The starting design is a 76-residue helical minibinder that rests mainly against one helix of a competence protein from Sporosarcina, or possibly one domain of that protein. Every structure and binding outcome described here comes from computation, not measurement.

The target sequence: MLHTNNFVLDYDTISFLPRYDESGCLRAIVRDVNGSFDVDLAPTLLMDYNLRYYGSSLRGATDGANMILGNGHMPPVIVNEKLGIYWIPSKSPYNGDCMWFALHHIKDYFDIGGNRTKIIFSDGSTQIIDISRSAFDLRVQKAYKLKGKIEYRTIGTPMRV

The starting binder: MSSESAKEFFKRVLEELAEQFPDTYETFNKLAEELIEEGLTHLYEILYEAAKKLSPEDFDKVMEVMDRVSKELEKQ

Folding the sequences together gives this model.
Amino acid sequence: MLHTNNFVLDYDTISFLPRYDESGCLRAIVRDVNGSFDVDLAPTLLMDYNLRYYGSSLRGATDGANMILGNGHMPPVIVNEKLGIYWIPSKSPYNGDCMWFALHHIKDYFDIGGNRTKIIFSDGSTQIIDISRSAFDLRVQKAYKLKGKIEYRTIGTPMRV
Amino acid sequence: MSSESAKEFFKRVLEELAEQFPDTYETFNKLAEELIEEGLTHLYEILYEAAKKLSPEDFDKVMEVMDRVSKELEKQ
């Protein structure tokens, strides 16, 4: 039986976090501005499902981001540029403990020692990740670069005179 | 903490842009200042949102400078 999940992320979706079910299988917690809930897919599989829902795939979105940004490791992904939705992985998407975050929900992040970072989201919630602040800062920078470049190409912006 | 890296990036981009493309710098810096006055506080967002408001030629110049500065800071 195929993994099926009817959850489709939108602008209010904050993050996908890993969890293990009773059988030890990797699944996800979805965090939203209205609360959190469990879904029956691993975080990266859930991200791939959502990228496919919006017309891409994890492989396609990764290849596209690398074309736009230059080849790199763990690029951000365009989920839906018309809705302004871009997401960032916490580490390689193929690691079981990869987390995924919506760019527009990341309000601040700071070093807490031990090569760890505390992220503050738009709803005031937080997440600790095992990544240095400088490494995470670079991923945030790349996400804004991707956003800037793709939105410039697609031209929905008002005319400058 | 994140503001220190972004502040250095922001400063270096403006300095190199002013040196290499002074007319583009004037337009870009004014756009960035306008975004700050409108309430944007995230330095990377300010830079890339300001760049989006440029002519195609100026956009390419700013992206070239940003890419170069990003690579230089990664090596440091």

The binder's third helix runs along the target helix, with Tyr44, Glu45 and Tyr48 gathered around the target's Tyr144. Further along, the binder's Glu49 and Lys52 form salt bridges with the target's Lys147 and Glu151, and the backbone of the following loop hydrogen-bonds to the target's Tyr152. The binder's fourth helix runs back alongside, placing Phe59 and Met63 against the target's Lys149, Asp67 by its Lys145 and Lys149, and Ser70 by its Gln141. Each variant is compared with the parent sequence, meaning the best design up to that point.

Does Glu45→Phe/Lys53→Gln affect how the binder binds the target? It seems to: predicted binding weakens sharply. In the parent sequence, Glu45 on the third helix lies against the target's Tyr144, while Lys53 has no lasting contact. A phenylalanine might in principle stack on a tyrosine, but this variant cannot be placed on the target with confidence. Position 45 is the likelier cause, though the paired edits leave that open.

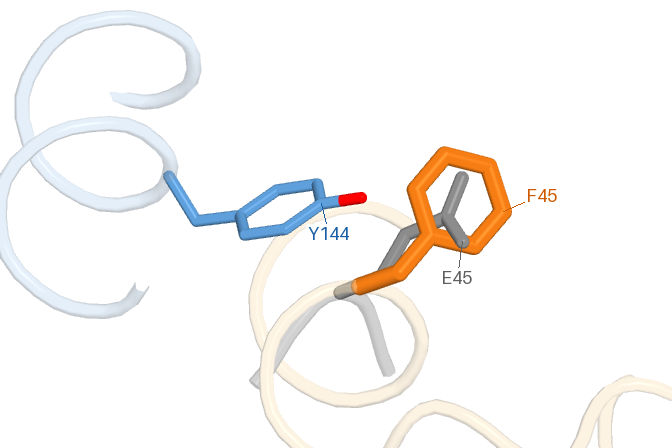
Glu45→Phe beside the target's Tyr144, with the old side chain gray, the new one orange and target residues blue. Each close-up shows one of several predicted models, with close polar atoms joined by dashes; the discussion ignores those that don't recur across predictions.

Is Leu54→Val/Pro56→Gly a gain, a loss or neutral for binding? Neutral, by prediction. The binder's backbone hydrogen bonds to the target's Tyr152 disappear at positions 54 and 55, but Gly56, at the start of the fourth helix, makes one where proline only grazed the ring. The binder's Lys52 also settles against that tyrosine. The loop appears able to trade one hold for another, and the parent sequence stays.

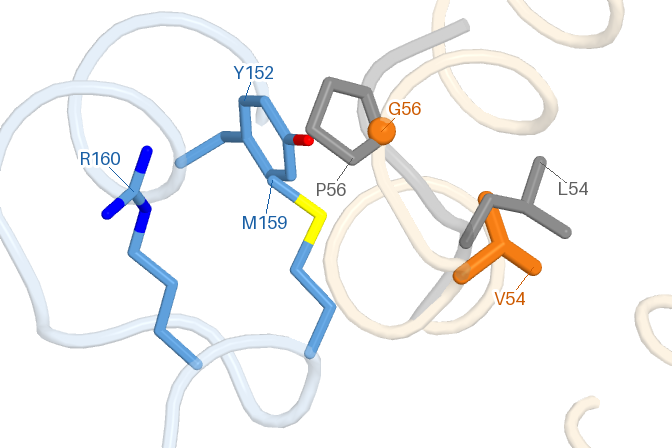
Leu54→Val/Pro56→Gly with the target's Tyr152, Met159 and Arg160.

Would Glu45→Lys help or hurt the interaction? Hurt, the prediction says. The glutamate's packing on the target's Tyr144 gives way to an uncertain binding position. Reversing the charge may be unwelcome on a target helix that carries Lys145 and Lys147, but Glu45 has no salt bridge to lose, so this is only an inference.

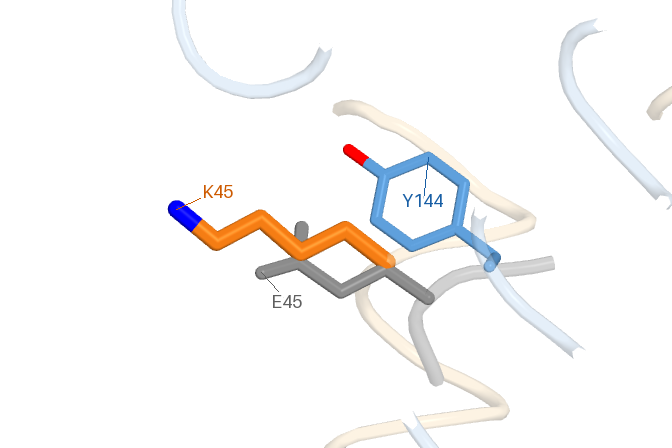
Glu45→Lys next to the target's Tyr144.

Does Phe21→Met make a difference? It seems to: predicted binding improves. Neither side chain at this binder loop position keeps in touch with the target, so contacts do not explain the result. A flexible methionine may let the binder's own helices settle differently. The edit enters the parent sequence.

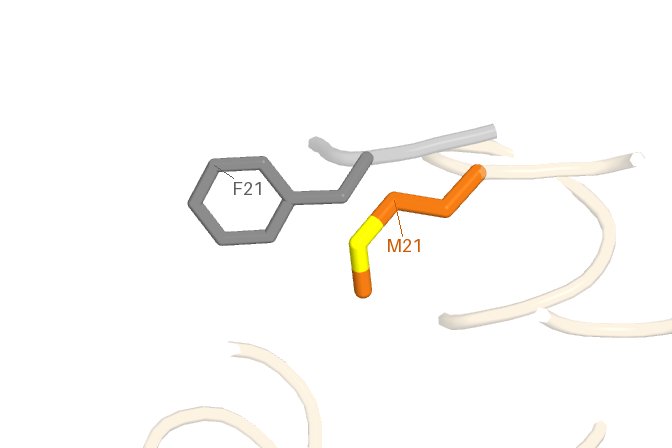
Phe21→Met, with no target residue near enough to be drawn.

Should we call Met1→Asn/Lys52→Leu a gain, a loss or neutral? A predicted loss. At the binder's N-terminus, methionine only brushes the target's Lys107 and Asp108, whereas asparagine lies on its Phe110 and makes a backbone hydrogen bond to its Arg133. On the third helix, Leu52 keeps the lysine's packing on the target's Gly148, Glu151 and Tyr152 but cannot form the salt bridge to Glu151. The binder's Leu54 also loses its backbone bond to Tyr152. These losses may outweigh the new terminal contacts.

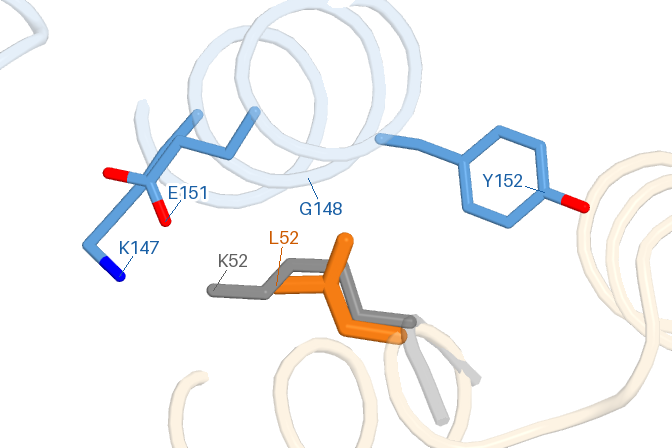
Lys52→Leu among the target's Lys147, Gly148, Glu151 and Tyr152.

Would Lys52→Met on its own help or hurt? It is expected to hurt. Methionine is long like lysine but uncharged, so it removes both the salt bridge to the target's Glu151 and a possible repulsion from the target's Lys147. Only packing on the target's Gly148 remains. What the lysine contributes seems worth more than the like charge nearby costs.

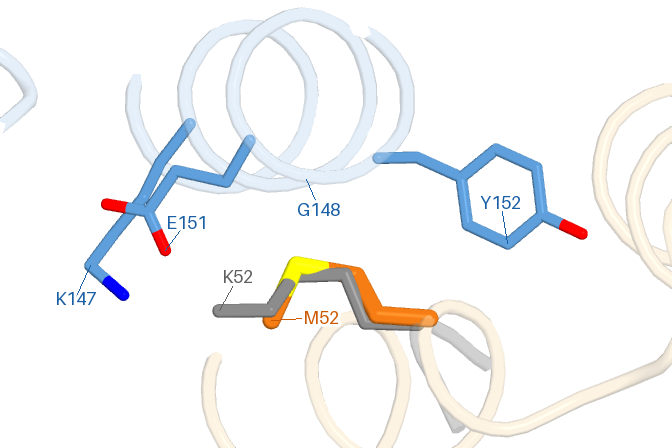
Lys52→Met with the target's Lys147, Gly148, Glu151 and Tyr152.

Does Ser5→Leu/Leu31→Tyr affect binding? It appears to: modelled binding improves. On the first helix, Ser5 hydrogen-bonds to the target's Asp137; leucine packs against that residue instead, and the binder's Ser3 comes to rest on the target's Arg133. Position 31, on the second helix, has no steady target contact before or after. A larger surface at position 5 is a plausible cause, but the edits are not separated. Both are carried forward.

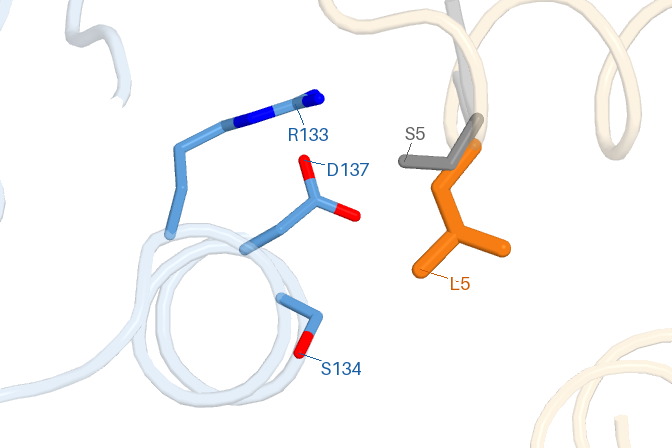
Ser5→Leu near the target's Arg133, Ser134 and Asp137.

Is Thr41→Ile/Tyr44→Phe a gain, a loss or neutral? A loss, as computed. Tyr44, on the third helix, hydrogen-bonds to the target's Asp137 and packs on Asp137, Gln141 and Tyr144. Phenylalanine lacks the hydroxyl for that bond, and here it also slips off Tyr144. In the preceding loop, Ile41 just reaches the target's Lys107, where threonine had no steady contact. Either edit, or their combination, could be responsible.

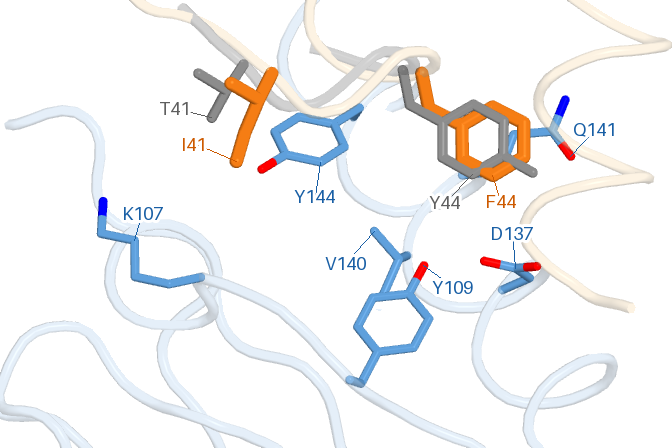
Thr41→Ile/Tyr44→Phe with the target's Lys107, Tyr109, Asp137, Val140, Gln141 and Tyr144.

Would Ala51→Asn/Phe59→Thr help or hurt? Hurt, and badly, in the prediction. Phe59 on the fourth helix spans the target's Lys149 and Tyr152, but the smaller threonine reaches only Tyr152. On the third helix, Asn51 loses alanine's faint touch on that tyrosine. The backbone bonds from the binder's Leu54 and Ser55 vanish too, although its Tyr44 picks up the target's Val140. Together the edits seem to loosen the hold around Tyr152.

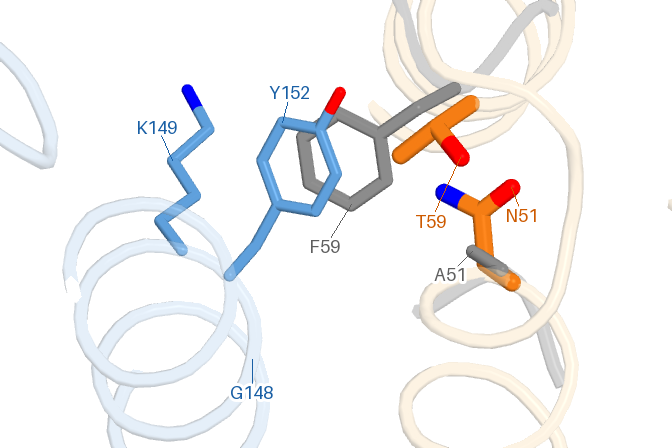
Ala51→Asn/Phe59→Thr with the target's Gly148, Lys149 and Tyr152.

Does Tyr44→Gln/Tyr48→Met change how the binder binds? It seems to: predicted binding falls steeply. These binder tyrosines sit one turn apart and together cover the target's Asp137, Gln141, Tyr144 and Lys145, with Tyr48 also hydrogen-bonding to Gln141. With flexible chains in their place, no reliable arrangement emerges. Broad, rigid rings probably supply a surface that glutamine and methionine cannot.

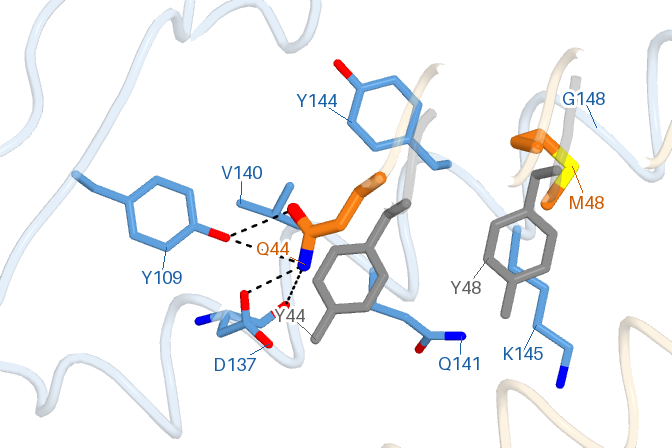
Tyr44→Gln/Tyr48→Met with the target's Tyr109, Asp137, Val140, Gln141, Tyr144, Lys145 and Gly148.

In the present parent sequence, is Glu45→Lys a gain, a loss or neutral? A large predicted loss. Again the glutamate's contact with the target's Tyr144 is replaced by an uncertain placement of the whole binder. Since the variant with phenylalanine here also fares poorly, the position may favor glutamate's size as well as its charge.

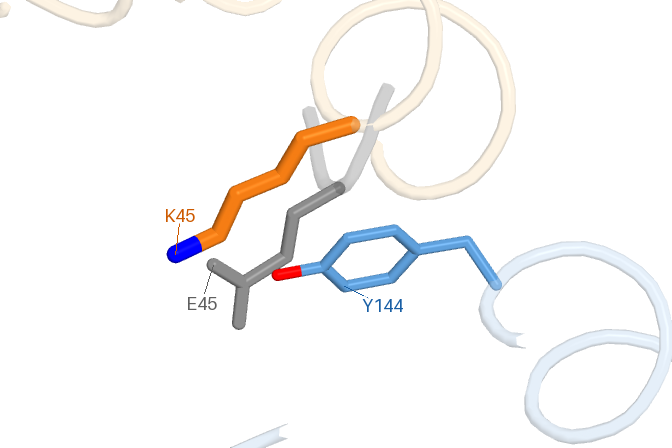
Glu45→Lys and the target's Tyr144.

And would Lys52→Met help or hurt in this background? It hurts the predicted interaction again. Methionine now lies against the target's Tyr152 as well as Gly148, but the lysine's packing and salt bridge with the target's Glu151 are gone. Nonpolar contact apparently does not replace that charge pair.

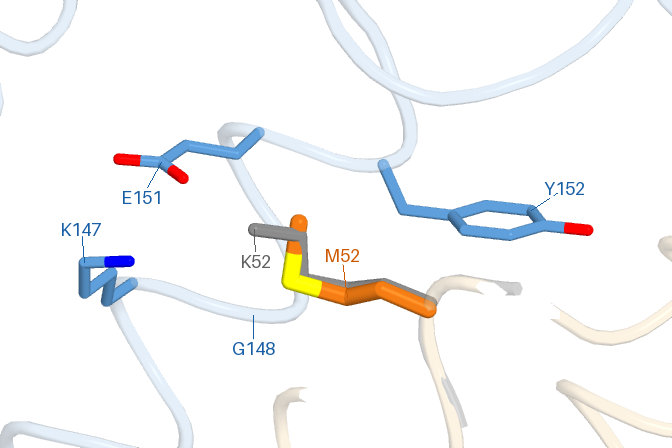
Lys52→Met beside the target's Lys147, Gly148, Glu151 and Tyr152.

Does Ser70→Asp affect binding? It seems to: computed binding weakens greatly. On the fourth helix, the serine's hydrogen bond to the target's Gln141 is exchanged for a salt bridge to the target's Lys142. Meanwhile the binder's Glu74 leaves the target's Leu138, and its Ser3 leaves Arg133. Satisfying the new charge may pull this end of the binder out of position, so a new salt bridge need not be a net benefit.

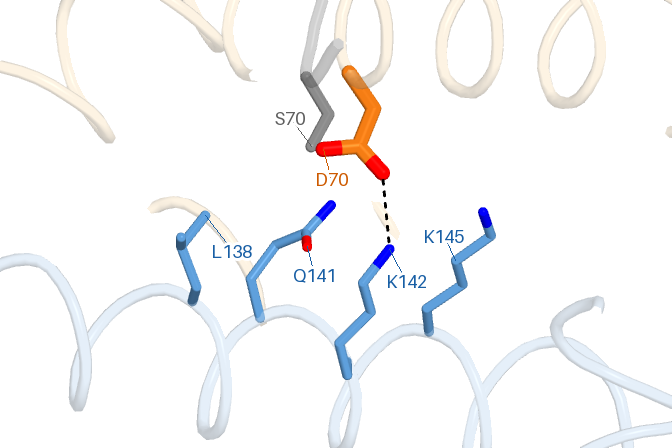
Ser70→Asp with the target's Leu138, Gln141, Lys142 and Lys145.

Does Tyr44→Asn/Leu54→Ser count as a gain, a loss or neutral? A heavy loss, by prediction. The parent sequence has the Tyr44 ring across the target's Asp137, Gln141 and Tyr144, and the Leu54 backbone bonded to the target's Tyr152. The variant has no dependable position on the target. Serine retains the backbone groups, which points suspicion at the missing ring, though leucine may also help shape the loop.

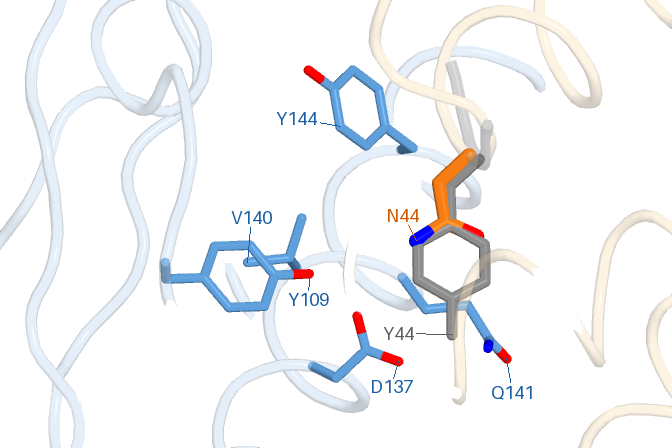
Tyr44→Asn with the target's Tyr109, Asp137, Val140, Gln141 and Tyr144.

Would Tyr44→Ser alone help or hurt? It is predicted to hurt a great deal. Serine keeps a hydroxyl but reaches only the target's Gln141, losing Asp137 and Tyr144. The binder's His42 finds the target's Tyr109 and Val140, and its Lys52 meets Tyr152, without making up the difference. This single edit suggests that position 44 needs the reach and bulk of a ring.

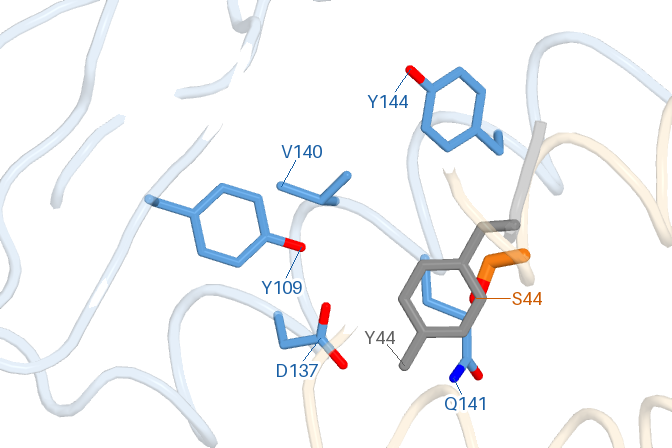
Tyr44→Ser with the target's Tyr109, Asp137, Val140, Gln141 and Tyr144.

Does Tyr48→Asn/Lys52→Ile alter binding? It appears to: expected binding is much weaker. The edits remove a ring that lies on the target's Gln141, Tyr144 and Lys145, along with the charge that pairs with its Glu151, and the modelled complex becomes uncertain. Asparagine and isoleucine are also less suited to a helix than some alternatives. The blame cannot be divided between them.

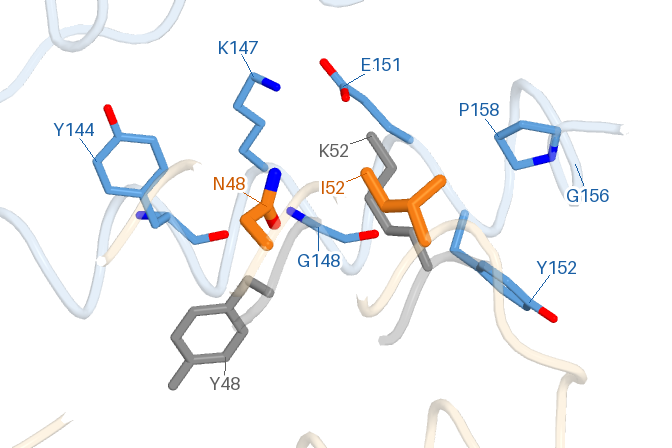
Tyr48→Asn/Lys52→Ile with the target's Tyr144, Lys147, Gly148, Glu151, Tyr152, Gly156 and Pro158.

Is Ala6→Pro/Tyr44→Phe a gain, a loss or neutral? A predicted gain. Proline, often tolerated near the start of a helix, packs on the target's Asp137, which alanine hardly reaches. Phe44 gives up the hydrogen bond to Asp137 but this time keeps its packing on the target's Asp137, Gln141 and Tyr144. The hydroxyl therefore looks dispensable in this setting, though phenylalanine itself is not shown to be an improvement. Both edits join the parent sequence.

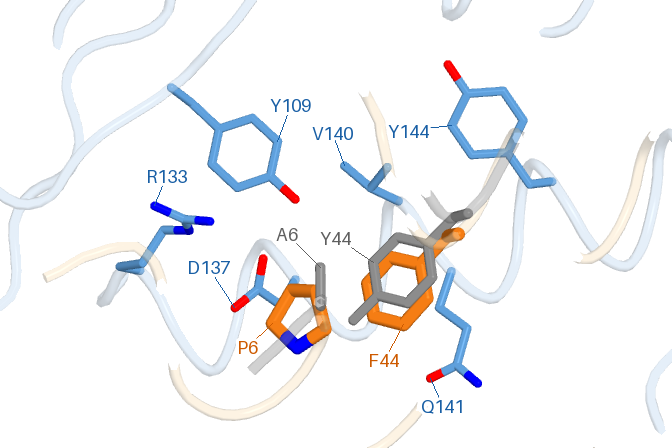
Ala6→Pro/Tyr44→Phe with the target's Tyr109, Arg133, Asp137, Val140, Gln141 and Tyr144.

Would Ser70→Met help or hurt? Help, according to the prediction. Methionine replaces the serine's hydrogen bond to the target's Gln141 with packing against it, while the binder's Tyr48 stops packing on that residue. Set beside the aspartate variant, this suggests that the site suits an uncharged side chain and that the hydrogen bond is not essential. The edit is kept.

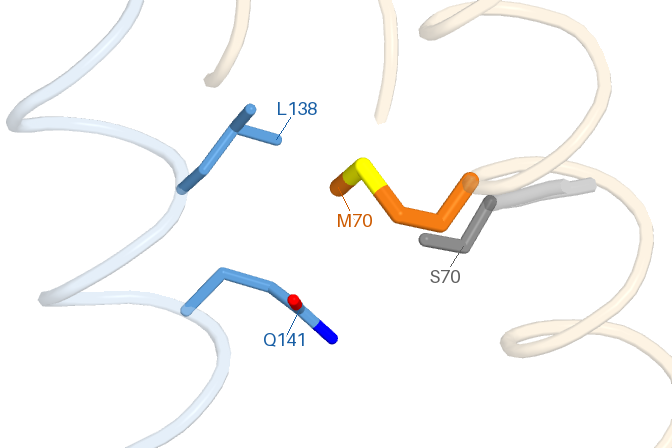
Ser70→Met with the target's Leu138 and Gln141.

Does Ser55→Asn/Lys71→Asp affect binding? It doesn't appear to: the prediction is about the same. Position 55 in the loop bonds to the target's Tyr152 through its backbone, which asparagine does equally well, and the binder's Pro56 gains some packing there. Position 71 on the fourth helix has no lasting target contact with either charge. The parent sequence is retained.

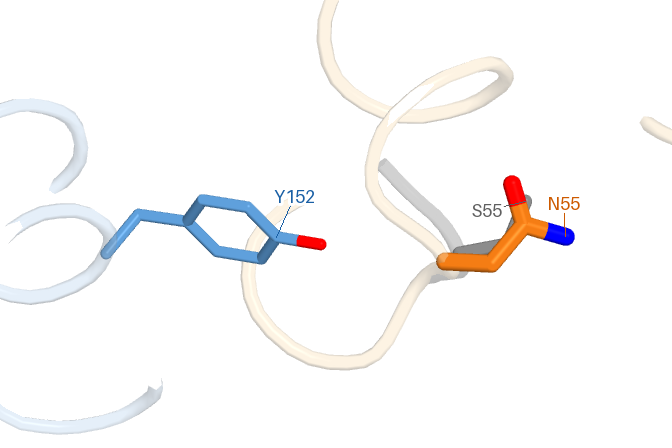
Ser55→Asn beside the target's Tyr152.

The best design overall carries Ser5→Leu/Ala6→Pro/Phe21→Met/Leu31→Tyr/Tyr44→Phe/Ser70→Met. It is predicted to bind far better than the starting design, with a confidently modelled interface.

Its sequence: MSSELPKEFFKRVLEELAEQMPDTYETFNKYAEELIEEGLTHLFEILYEAAKKLSPEDFDKVMEVMDRVMKELEKQ

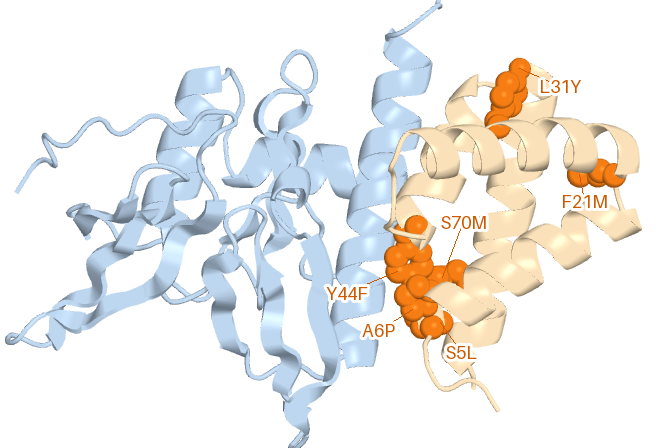
The whole final complex, with the target pale blue, the binder pale orange and side chains that differ from the start shown as orange spheres.

What, then, does this target want from a binder? The predictions favor aromatic rings at binder positions 44 and 48, covering the target helix from Asp137 to Lys145. Position 44 can be tyrosine or, alongside Pro6, phenylalanine, while the case for Tyr48 rests on paired edits. They also favor glutamate at 45 against the target's Tyr144 and lysine at 52 opposite its Glu151. The binder's Glu49 and Asp67 supply further salt bridges, though neither is tested.

At the target's Tyr152, the predictions favor keeping a backbone hydrogen bond from the binder's loop, whose side chains have some freedom, and probably a large ring at 59 with a small residue at 51. Toward the other end they favor nonpolar packing: Met70 on the target's Gln141 and, less certainly, Leu5 and Pro6 on its Asp137. Away from the interface, Met21 is favored for reasons the contacts do not reveal. They disfavor small or polar replacements for the central rings, lysine at 45, an uncharged residue at 52 and aspartate at 70.